# An antibody Fv against a cyanobacterial DUF1816 protein

Let's begin with a methionine. It sat on a loop of our target, a DUF1816 domain-containing protein from Cyanophyceae, with antibody rings gathered around it.

The target sequence: MHSTETITEPLELAWWVEIMTVFPRCSYFFGPFMSAEEADRSKAGYIEDLEQEGSQVMFAQVKWCQPPELTIVEHQVFSKG

The starting Fv: VH: QVQLVQSGAEVKKPGESVKVSCKASGYTFTNYFMHWVRQAPGQGLEWMGWIYARQDRTQYNEKFKGRVTITADKSTSTAYMELSSLRSEDTAVYYCARTYGGPLYWGQGTTVTVSS VL: DIQMTQSPSSLSASVGDRVTITCKASQNISNFLAWYQQKPGKAPKLLISSYIPSVSGVPSRFSGSGSGTDFTLTISSLQPEDFATYFCQQFRSSPLTFGQGTKVEIK

Predicted starting complex, target first:
């Protein structure tokens, strides 16, 4: 156990851009946004940023949610698509 | 416990500006939108705008067309709303409100009276 | 802008009555709607939000229903402390907008 654990603060219930990547398999949440339209306009920029960092984007969507955290490491893929 | 404490009542003349403060406690100030909403005497509620302090993002109601400025001081967990070029119809109670989806926690209100 | 229209503008009822207030949105807002109670001289108080199953400190006699454009606030058995003005509010899109209010008075 690491002796200096980070305490995760609650995140806003709002519109977020969720982007899932392949290798590493992660979900990223960008936001929060007050409107779906604002989130949608920002989506392409986040995809470009992740791709420039070497990530392969699987999908991106605008979602009303309260993310548990900004980056989630996903479970292993059940099948190769 | 979430608490929003606003500055005291103001009396202004047409053409002047007013700046209302809203000090937040009991939560992480930068994690949530802060809204400003006003209510003229005997009238309904009117949304003025919001700030998301972590990223210095704002959005304003177009009806105010550059007369409203919303800012925040992260070091003191305080949001501000400044309304310029005041008119008699700006007489209202001004509220700050922290969201969870929509406005959930409200300040006590600040009465602004604009009279000649 | 999404217009929120409440009905009625005011009503009088007796303690114990079932009270129904309606709110119509000019566009589909799905379930992005909240209800507030406001007493004179006080800030609005959240009663019902689609994303908060049980708002702390709100009696169970208050309930909300509806989706799309038609929404209802119901007070199942009106109490003396329920004299207030009630507002609906949409949070589907900017600008955020409120209904004009419904004043509830006791006979």
């Amino acid at each position: 156990m690491h002796s200096t654990e980070t305490i995760t603060e609650p995140l806003e219930l709002a519109w977020w851009v969720e982007i899932m990547t392949v290798f590493p398999r992660c979900s990223y949440f960008f936001g929060p946004f007050m409107s779906a339209e604002e989130a949608d306009r920002s989506k392409a920029g986040y995809i470009e940023d992740l791709e420039q960092e070497g990530s392969q984007v699987m999908f991106a969507q605008v979602k009303w949610c309260q993310p548990p955290e900004l980056t989630i490491v996903e479970h292993q893929v059940f099948s190769k698509g | 416990q979430v608490q929003l404490v606003q500055s005291g009542a103001e009396v202004k003349k047409p053409g002047e500006s007013v700046k209302v403060s809203c000090k937040a406690s009991g939560y992480t100030f930068t994690n949530y939108f802060m809204h400003w909403v006003r209510q003229a005497p005997g009238q309904g509620l009117e949304w003025m705008g919001w700030i998301y302090a972590r990223q210095d993002r704002t959005q304003y109601n177009e009806k105010f067309k550059g007369r409203v400025t919303i800012t925040a001081d992260k070091s003191t967990s305080t949001a501000y709303m400044e309304l310029s070029s005041l008119r008699s119809e700006d007489t209202a109670v001004y509220y700050c409100a922290r969201t969870y989806g929509g406005p959930l926690y409200w300040g006590q209100g600040t009465t602004v009276t604009v009279s000649s | 802008d999404i217009q929120m229209t409440q009905s009625p503008s005011s009503l009088s009822a007796s303690v114990g009555d079932r009270v129904t207030i309606t709110c119509k949105a000019s566009q589909n807002i799905s379930n992005f709607l909240a209800w507030y109670q406001q007493k004179p001289g006080k800030a609005p108080k959240l009663l019902i939000s689609s994303y908060i199953p049980s708002v702390s400190g709100v009696p169970s006699r208050f309930s909300g229903s509806g989706s799309g454009t038609d929404f209802t606030l119901t007070i199942s058995s009106l109490q003396p402390e329920d004299f207030a003005t009630y507002f609906c509010q949409q949070f589907r899109s900017s600008p955020l907008t409120f209904g004009q209010g419904t004043k509830v008075e006791i006979k």

Every structure and binding effect here was computed, and none was measured. Antibody residues carry H: or L: for the heavy or light chain, numbered sequentially along each. Target residues have no prefix.

That methionine was M34. The heavy chain covered it and nearby P32, along with a loop running from E9 to L13. The light chain lay against two strand tryptophans, W15 and W64. Each trial made swaps in the best design so far, the incumbent.

## The methionine loop and the tryptophans

Trial 1 combined H:F33Y, H:Y52P and H:G101N. H:F33 had lain against E12 and P32 through M34, H:Y52 against P32, and H:G101 had shared a backbone hydrogen bond with L13. The variant was predicted to stick far worse than the incumbent. It had no reliable pose, so no single swap could be blamed.

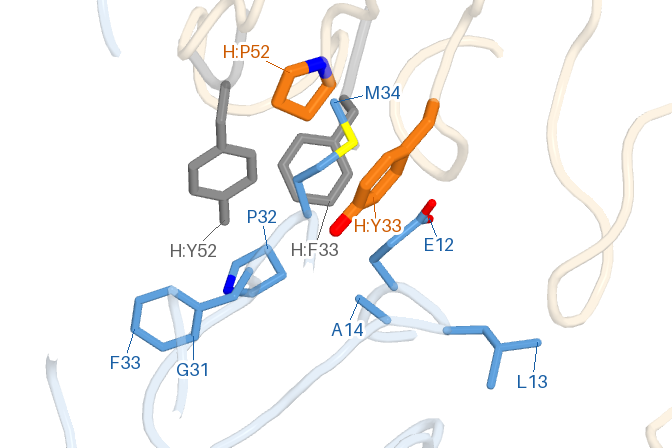
H:F33Y and H:Y52P near E12, P32 and M34, with old side chains gray, new ones orange and target residues blue. In every panel, a dashed line is a polar contact in that particular model; a bond that most other predictions lack is treated as absent in the text.

Trial 2 made L:F32I, replacing a ring that rested on W15 and W64. The swap left predicted binding about the same, and the incumbent stayed. Isoleucine only grazed W15, which suggested that the ring's packing contributed little here.

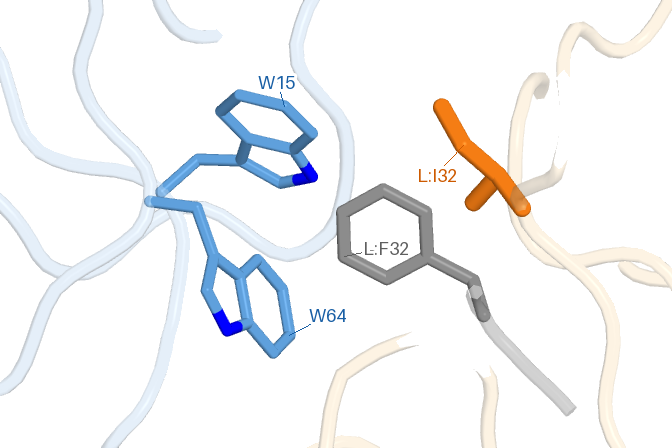
L:F32I beside W15 and W64.

Trial 3 brought H:Y52I, H:Q55N and H:R57V. The old residues had, respectively, covered P32, brushed G31 and hydrogen-bonded to the P32 backbone. Predicted affinity fell steeply, and the pose was uncertain. Valine cannot make arginine's side-chain bond, and isoleucine offers proline no flat face, so either loss may have mattered.

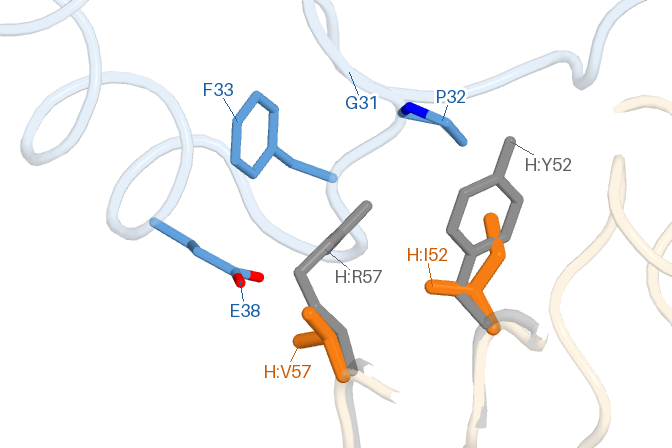
H:Y52I and H:R57V near G31, P32 and F33, with the variant laid onto the earlier pose.

Trial 4 paired H:H35V with H:Q59F. The histidine had pressed against M34, which the glutamine only skimmed. Computed affinity was sharply reduced. With no dependable pose, the contacts offered no explanation.

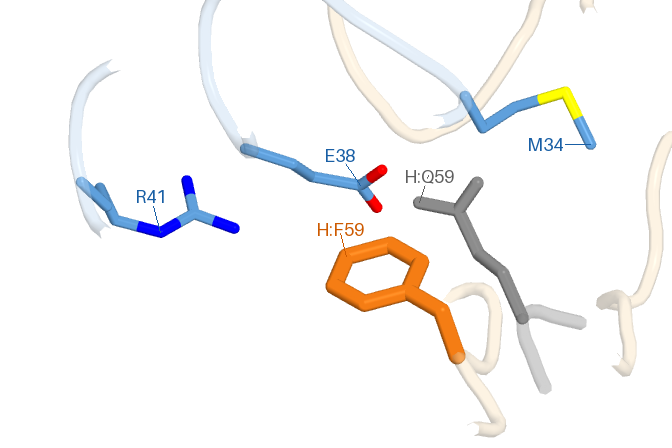
H:Q59F near M34, E38 and R41.

Trial 5 tried H:Y32E and L:Y51I, at tyrosines that lay on E12 and on L13 and W64, respectively. Against the incumbent, the variant was expected to bind more weakly. Its placement was unclear, but a glutamate beside E12 could have been repelled, and W64 may have missed its aromatic partner.

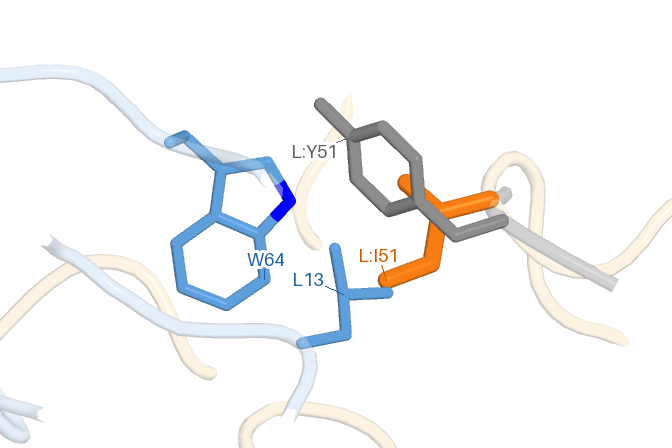
L:Y51I near L13 and W64, with the variant laid onto the earlier pose.

Trial 6 combined H:T28D, H:N31Y and H:Q55M. H:T28 had hydrogen-bonded to E9 and H:N31 to the P10 backbone, while H:Q55 brushed G31. This binder was predicted to hold the target less well. No trustworthy pose emerged, though an acid facing E9 was one plausible cost.

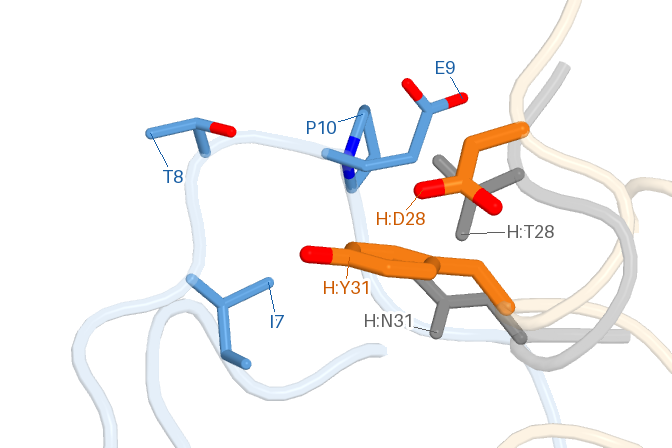
H:N31Y and H:T28D near T8, E9 and P10.

Trial 7 made H:R57P, H:Q59V and L:Y51D, at the arginine bonded to P32, the glutamine skimming M34 and the tyrosine on L13 and W64. The swaps badly impaired modelled binding and left the pose unresolved. Proline cannot donate a hydrogen bond, and aspartate probably suited that greasy patch poorly.

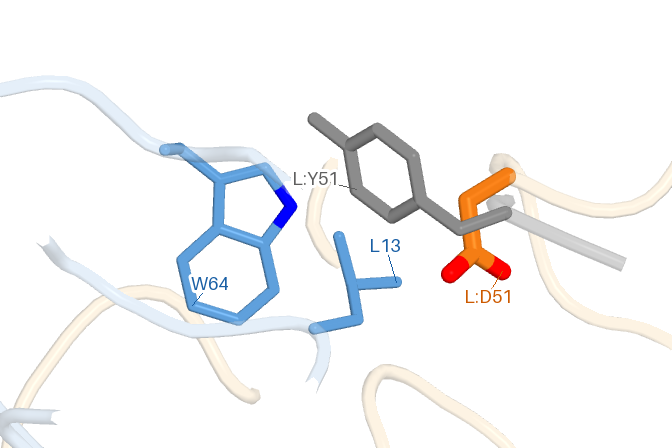
L:Y51D near L13 and W64, with the variant laid onto the earlier pose.

Trial 8 paired H:W50F with L:R92K. The tryptophan had sat on M34, and the arginine had lightly touched W15 and A36. Predicted affinity went up, making this the new incumbent. Phenylalanine still met M34, and lysine grazed S35. Elsewhere, hydrogen bonds appeared from the H:T28 backbone to E9 and from H:Y32 to the P10 backbone. Perhaps the smaller ring let the heavy chain settle, though the swaps were never separated.

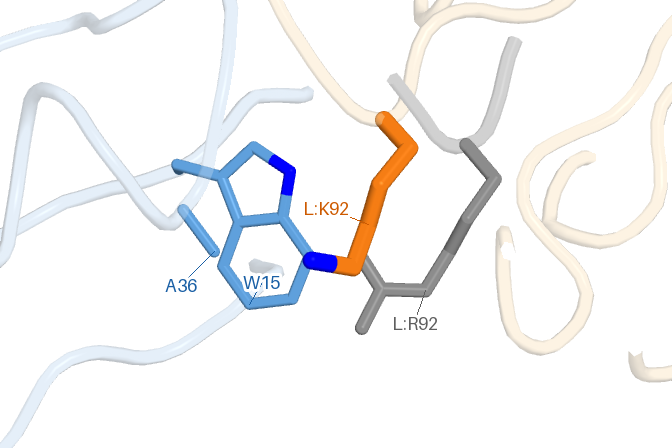
L:R92K near W15 and A36.

Trial 9 brought H:Y52K, L:I52F and L:S93A. Only the tyrosine, on P32, had held a steady target contact. Computed affinity was greatly reduced, with no convincing pose. Losing the ring over P32 was the natural suspect, although the light-chain swaps could have acted indirectly.

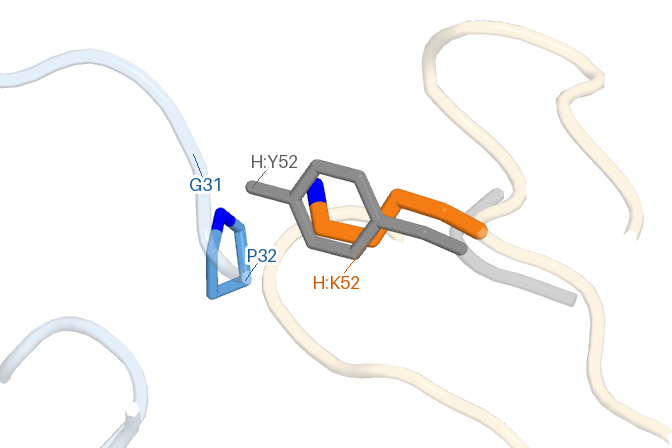
H:Y52K near G31 and P32, with the variant laid onto the earlier pose.

## The E9 to L13 loop and its neighbours

Trial 10 made H:Y32H and L:Y51W. The heavy-chain tyrosine had lain on E12 and bonded to the P10 backbone, while the light-chain one rested on W64. The variant was predicted to bind tighter, and it took over as incumbent. Histidine kept the E12 packing and hydrogen-bonded to it, and tryptophan stayed on W64. A bond from H:Q59 to E38 disappeared. A donor for E12 plausibly helped, but neither swap could claim sole credit.

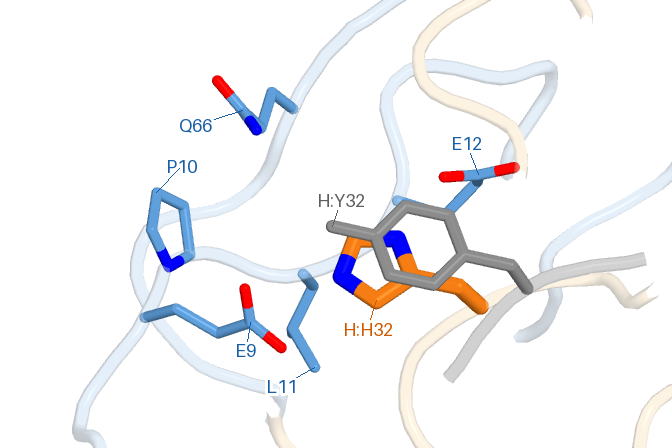
H:Y32H near P10, L11 and E12.

Trial 11 combined H:Y52F, H:G101A and L:W51Y, whose old residues met P32, the L13 backbone and W64, respectively. This binder was expected to stick far worse than the incumbent. Both new rings kept their partners, and H:Q59 regained E38, but alanine lost the backbone bond and only brushed L13. I suspected that even a methyl group disturbed that close approach.

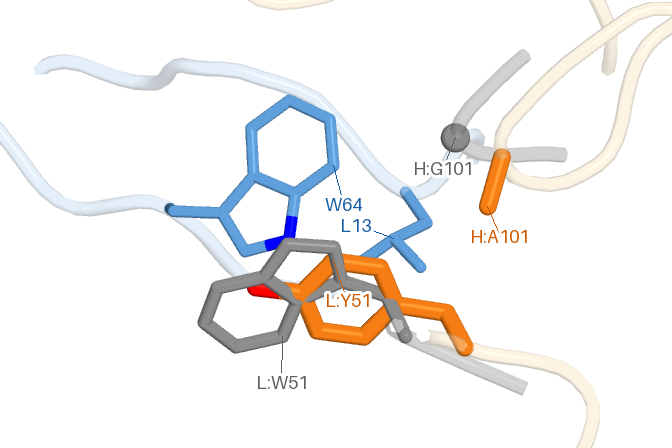
L:W51Y and H:G101A near L13 and W64.

Trial 12 tried H:N31M, H:H35W and H:Q59H. The asparagine had touched L11 and paired its backbone with that of E12, the histidine had met M34, and the glutamine had grazed E38. The swaps impaired predicted binding. Methionine kept L11 but lost the backbone bond, tryptophan met M34, and H:H59 had no lasting contact. The H:Y100 backbone gained a bond to E12, and L:W51 gained a backbone bond with W64, but L:F32 and L:F91 came off W64. Added bulk may have shifted the interface.

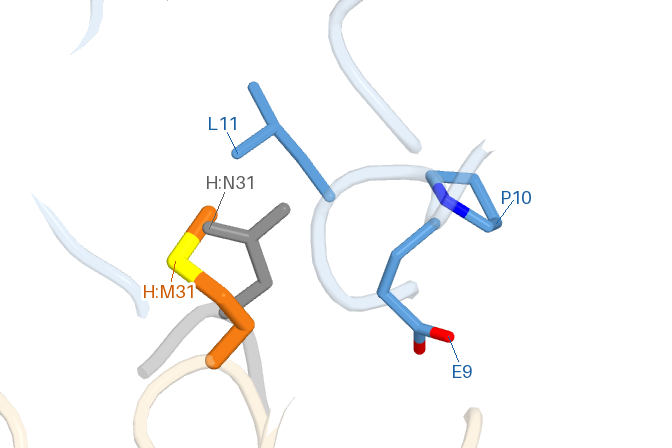
H:N31M near E9, P10 and L11.

Trial 13 made H:Y100F alone. The tyrosine had lain against L13 and Q66 and hydrogen-bonded to Q66. Predicted affinity went down. Phenylalanine held no steady contact, and neighbouring H:G101 lost its bond to L13. The missing hydroxyl suggested that a polar group helped position this loop.

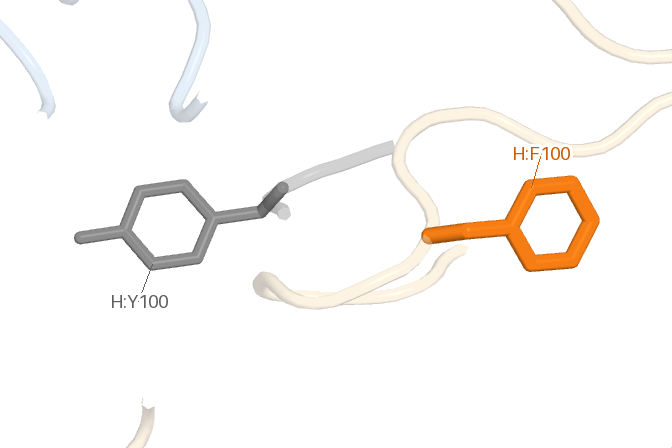
H:Y100F, with the old binder laid onto the new pose and no target residue close enough to draw.

Trial 14 combined H:Y100D, L:W51Y and L:L96F, at residues touching L13 and Q66, W64, and M34, respectively. Computed affinity improved, giving a new incumbent. Aspartate only skimmed E12, the restored tyrosine covered L13 and W64, and phenylalanine met M34. H:H32 stopped packing against E12. A broader surface against M34 may have helped, but the contacts did not clearly explain the gain.

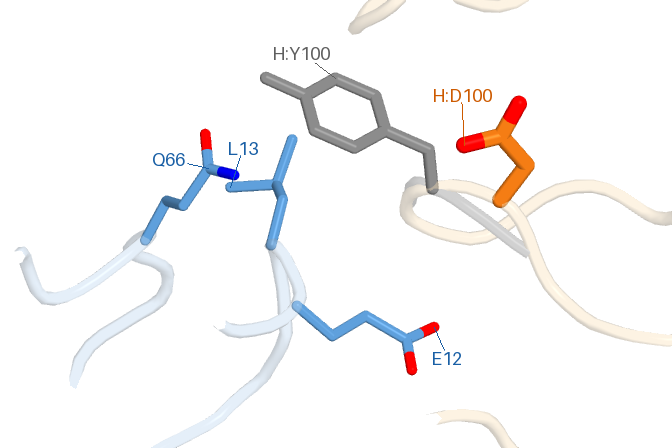
H:Y100D near E12, L13 and Q66.

## The heavy-chain loops over M34 and E12

Trial 15 made H:H35V alone, replacing the histidine against M34. The variant was predicted to bind tighter and became the incumbent. Valine barely reached M34, but L:F96 gained S35 and L:Y51 gained W15, while L:F32 left W64. The smaller side chain may have made room for the target to reseat. Trial 4's loss therefore probably reflected H:Q59F or the different background.

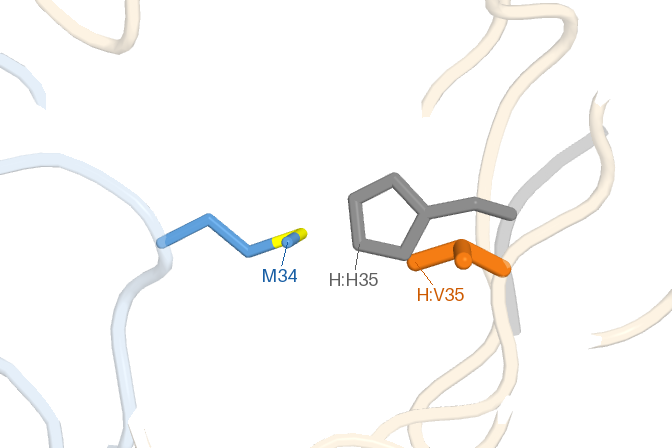
H:H35V beside M34.

Trial 16 made H:G101E, at the glycine whose backbone now bonded to both E12 and L13. This binder was expected to stick far worse, and it had no reliable pose. Charge repulsion was possible, but the asparagine and alanine variants had also lost, albeit with other swaps. Lack of room, or a need for glycine's flexibility, fitted all three.

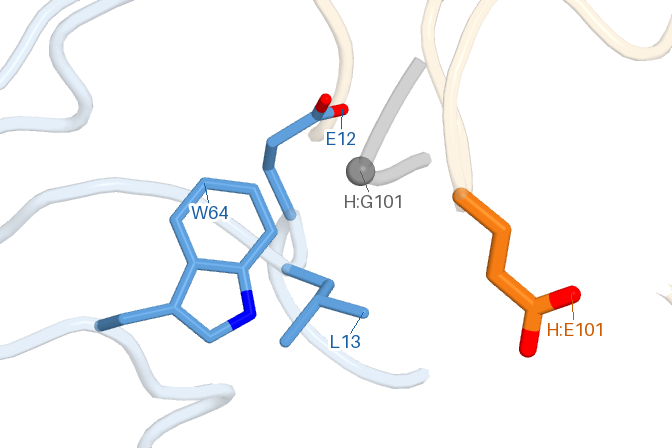
H:G101E near E12, L13 and W64, with the variant laid onto the earlier pose.

Trial 17 paired H:Y27F with H:N31G. The tyrosine had only brushed E9, whereas the asparagine bonded to the backbones of E9, P10 and E12 and lay against L11. The swaps severely impaired modelled binding. Phenylalanine had no steady contact, and glycine merely grazed E12. H:D100 also moved away from E12, losing its bonds to E12 and L13. The asparagine had probably anchored this stretch, though its swap was not tested alone.

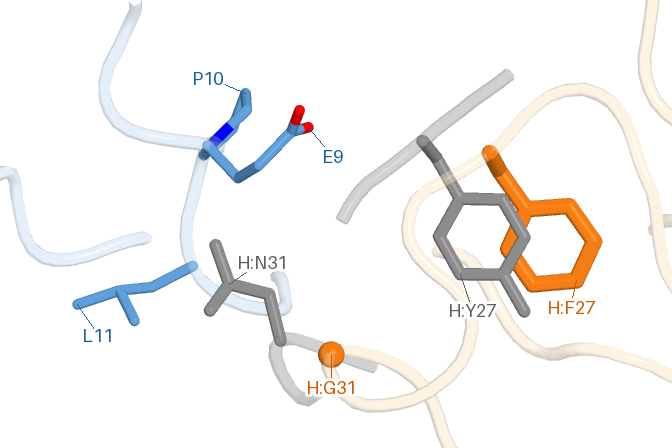
H:N31G and H:Y27F near E9, P10 and L11.

## The whole interface

The best design came from trial 15. It carried H:Y32H, H:H35V, H:W50F, H:Y100D, L:R92K and L:L96F, and it was predicted to bind far better than the start, with a confidently modelled interface.

The final sequence: VH: QVQLVQSGAEVKKPGESVKVSCKASGYTFTNHFMVWVRQAPGQGLEWMGFIYARQDRTQYNEKFKGRVTITADKSTSTAYMELSSLRSEDTAVYYCARTDGGPLYWGQGTTVTVSS VL: DIQMTQSPSSLSASVGDRVTITCKASQNISNFLAWYQQKPGKAPKLLISSYIPSVSGVPSRFSGSGSGTDFTLTISSLQPEDFATYFCQQFKSSPFTFGQGTKVEIK

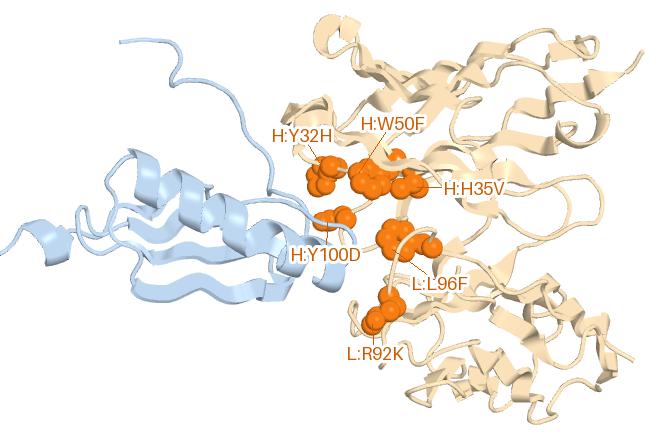
The final complex, with the target pale blue, the binder pale orange and side chains that differ from the start as orange spheres.

So what did this target want? Along E9 to L13, the predictions favored close hydrogen bonding: asparagine at H:31 for the backbone, H:H32 and H:T99 for E12, and glycine at H:101. At H:100 they favored a polar group over phenylalanine. The final aspartate bonded to Q66 and the L13 backbone, despite sitting near the like charge of E12.

Around M34, they favored phenylalanines at H:33, H:50 and L:96, with a small valine at H:35. P32 was served by H:Y52 on its ring and H:R57 on its backbone. W64 took either tyrosine or tryptophan at L:51, and L:K92 formed a salt bridge with E37.

The clearest things to avoid were a side chain at H:101 and phenylalanine at H:100. With less certainty, since those swaps came in groups, the predictions also discouraged replacing H:N31, H:Y52 or H:R57, putting acids at H:28 or H:32, and removing the ring at L:51.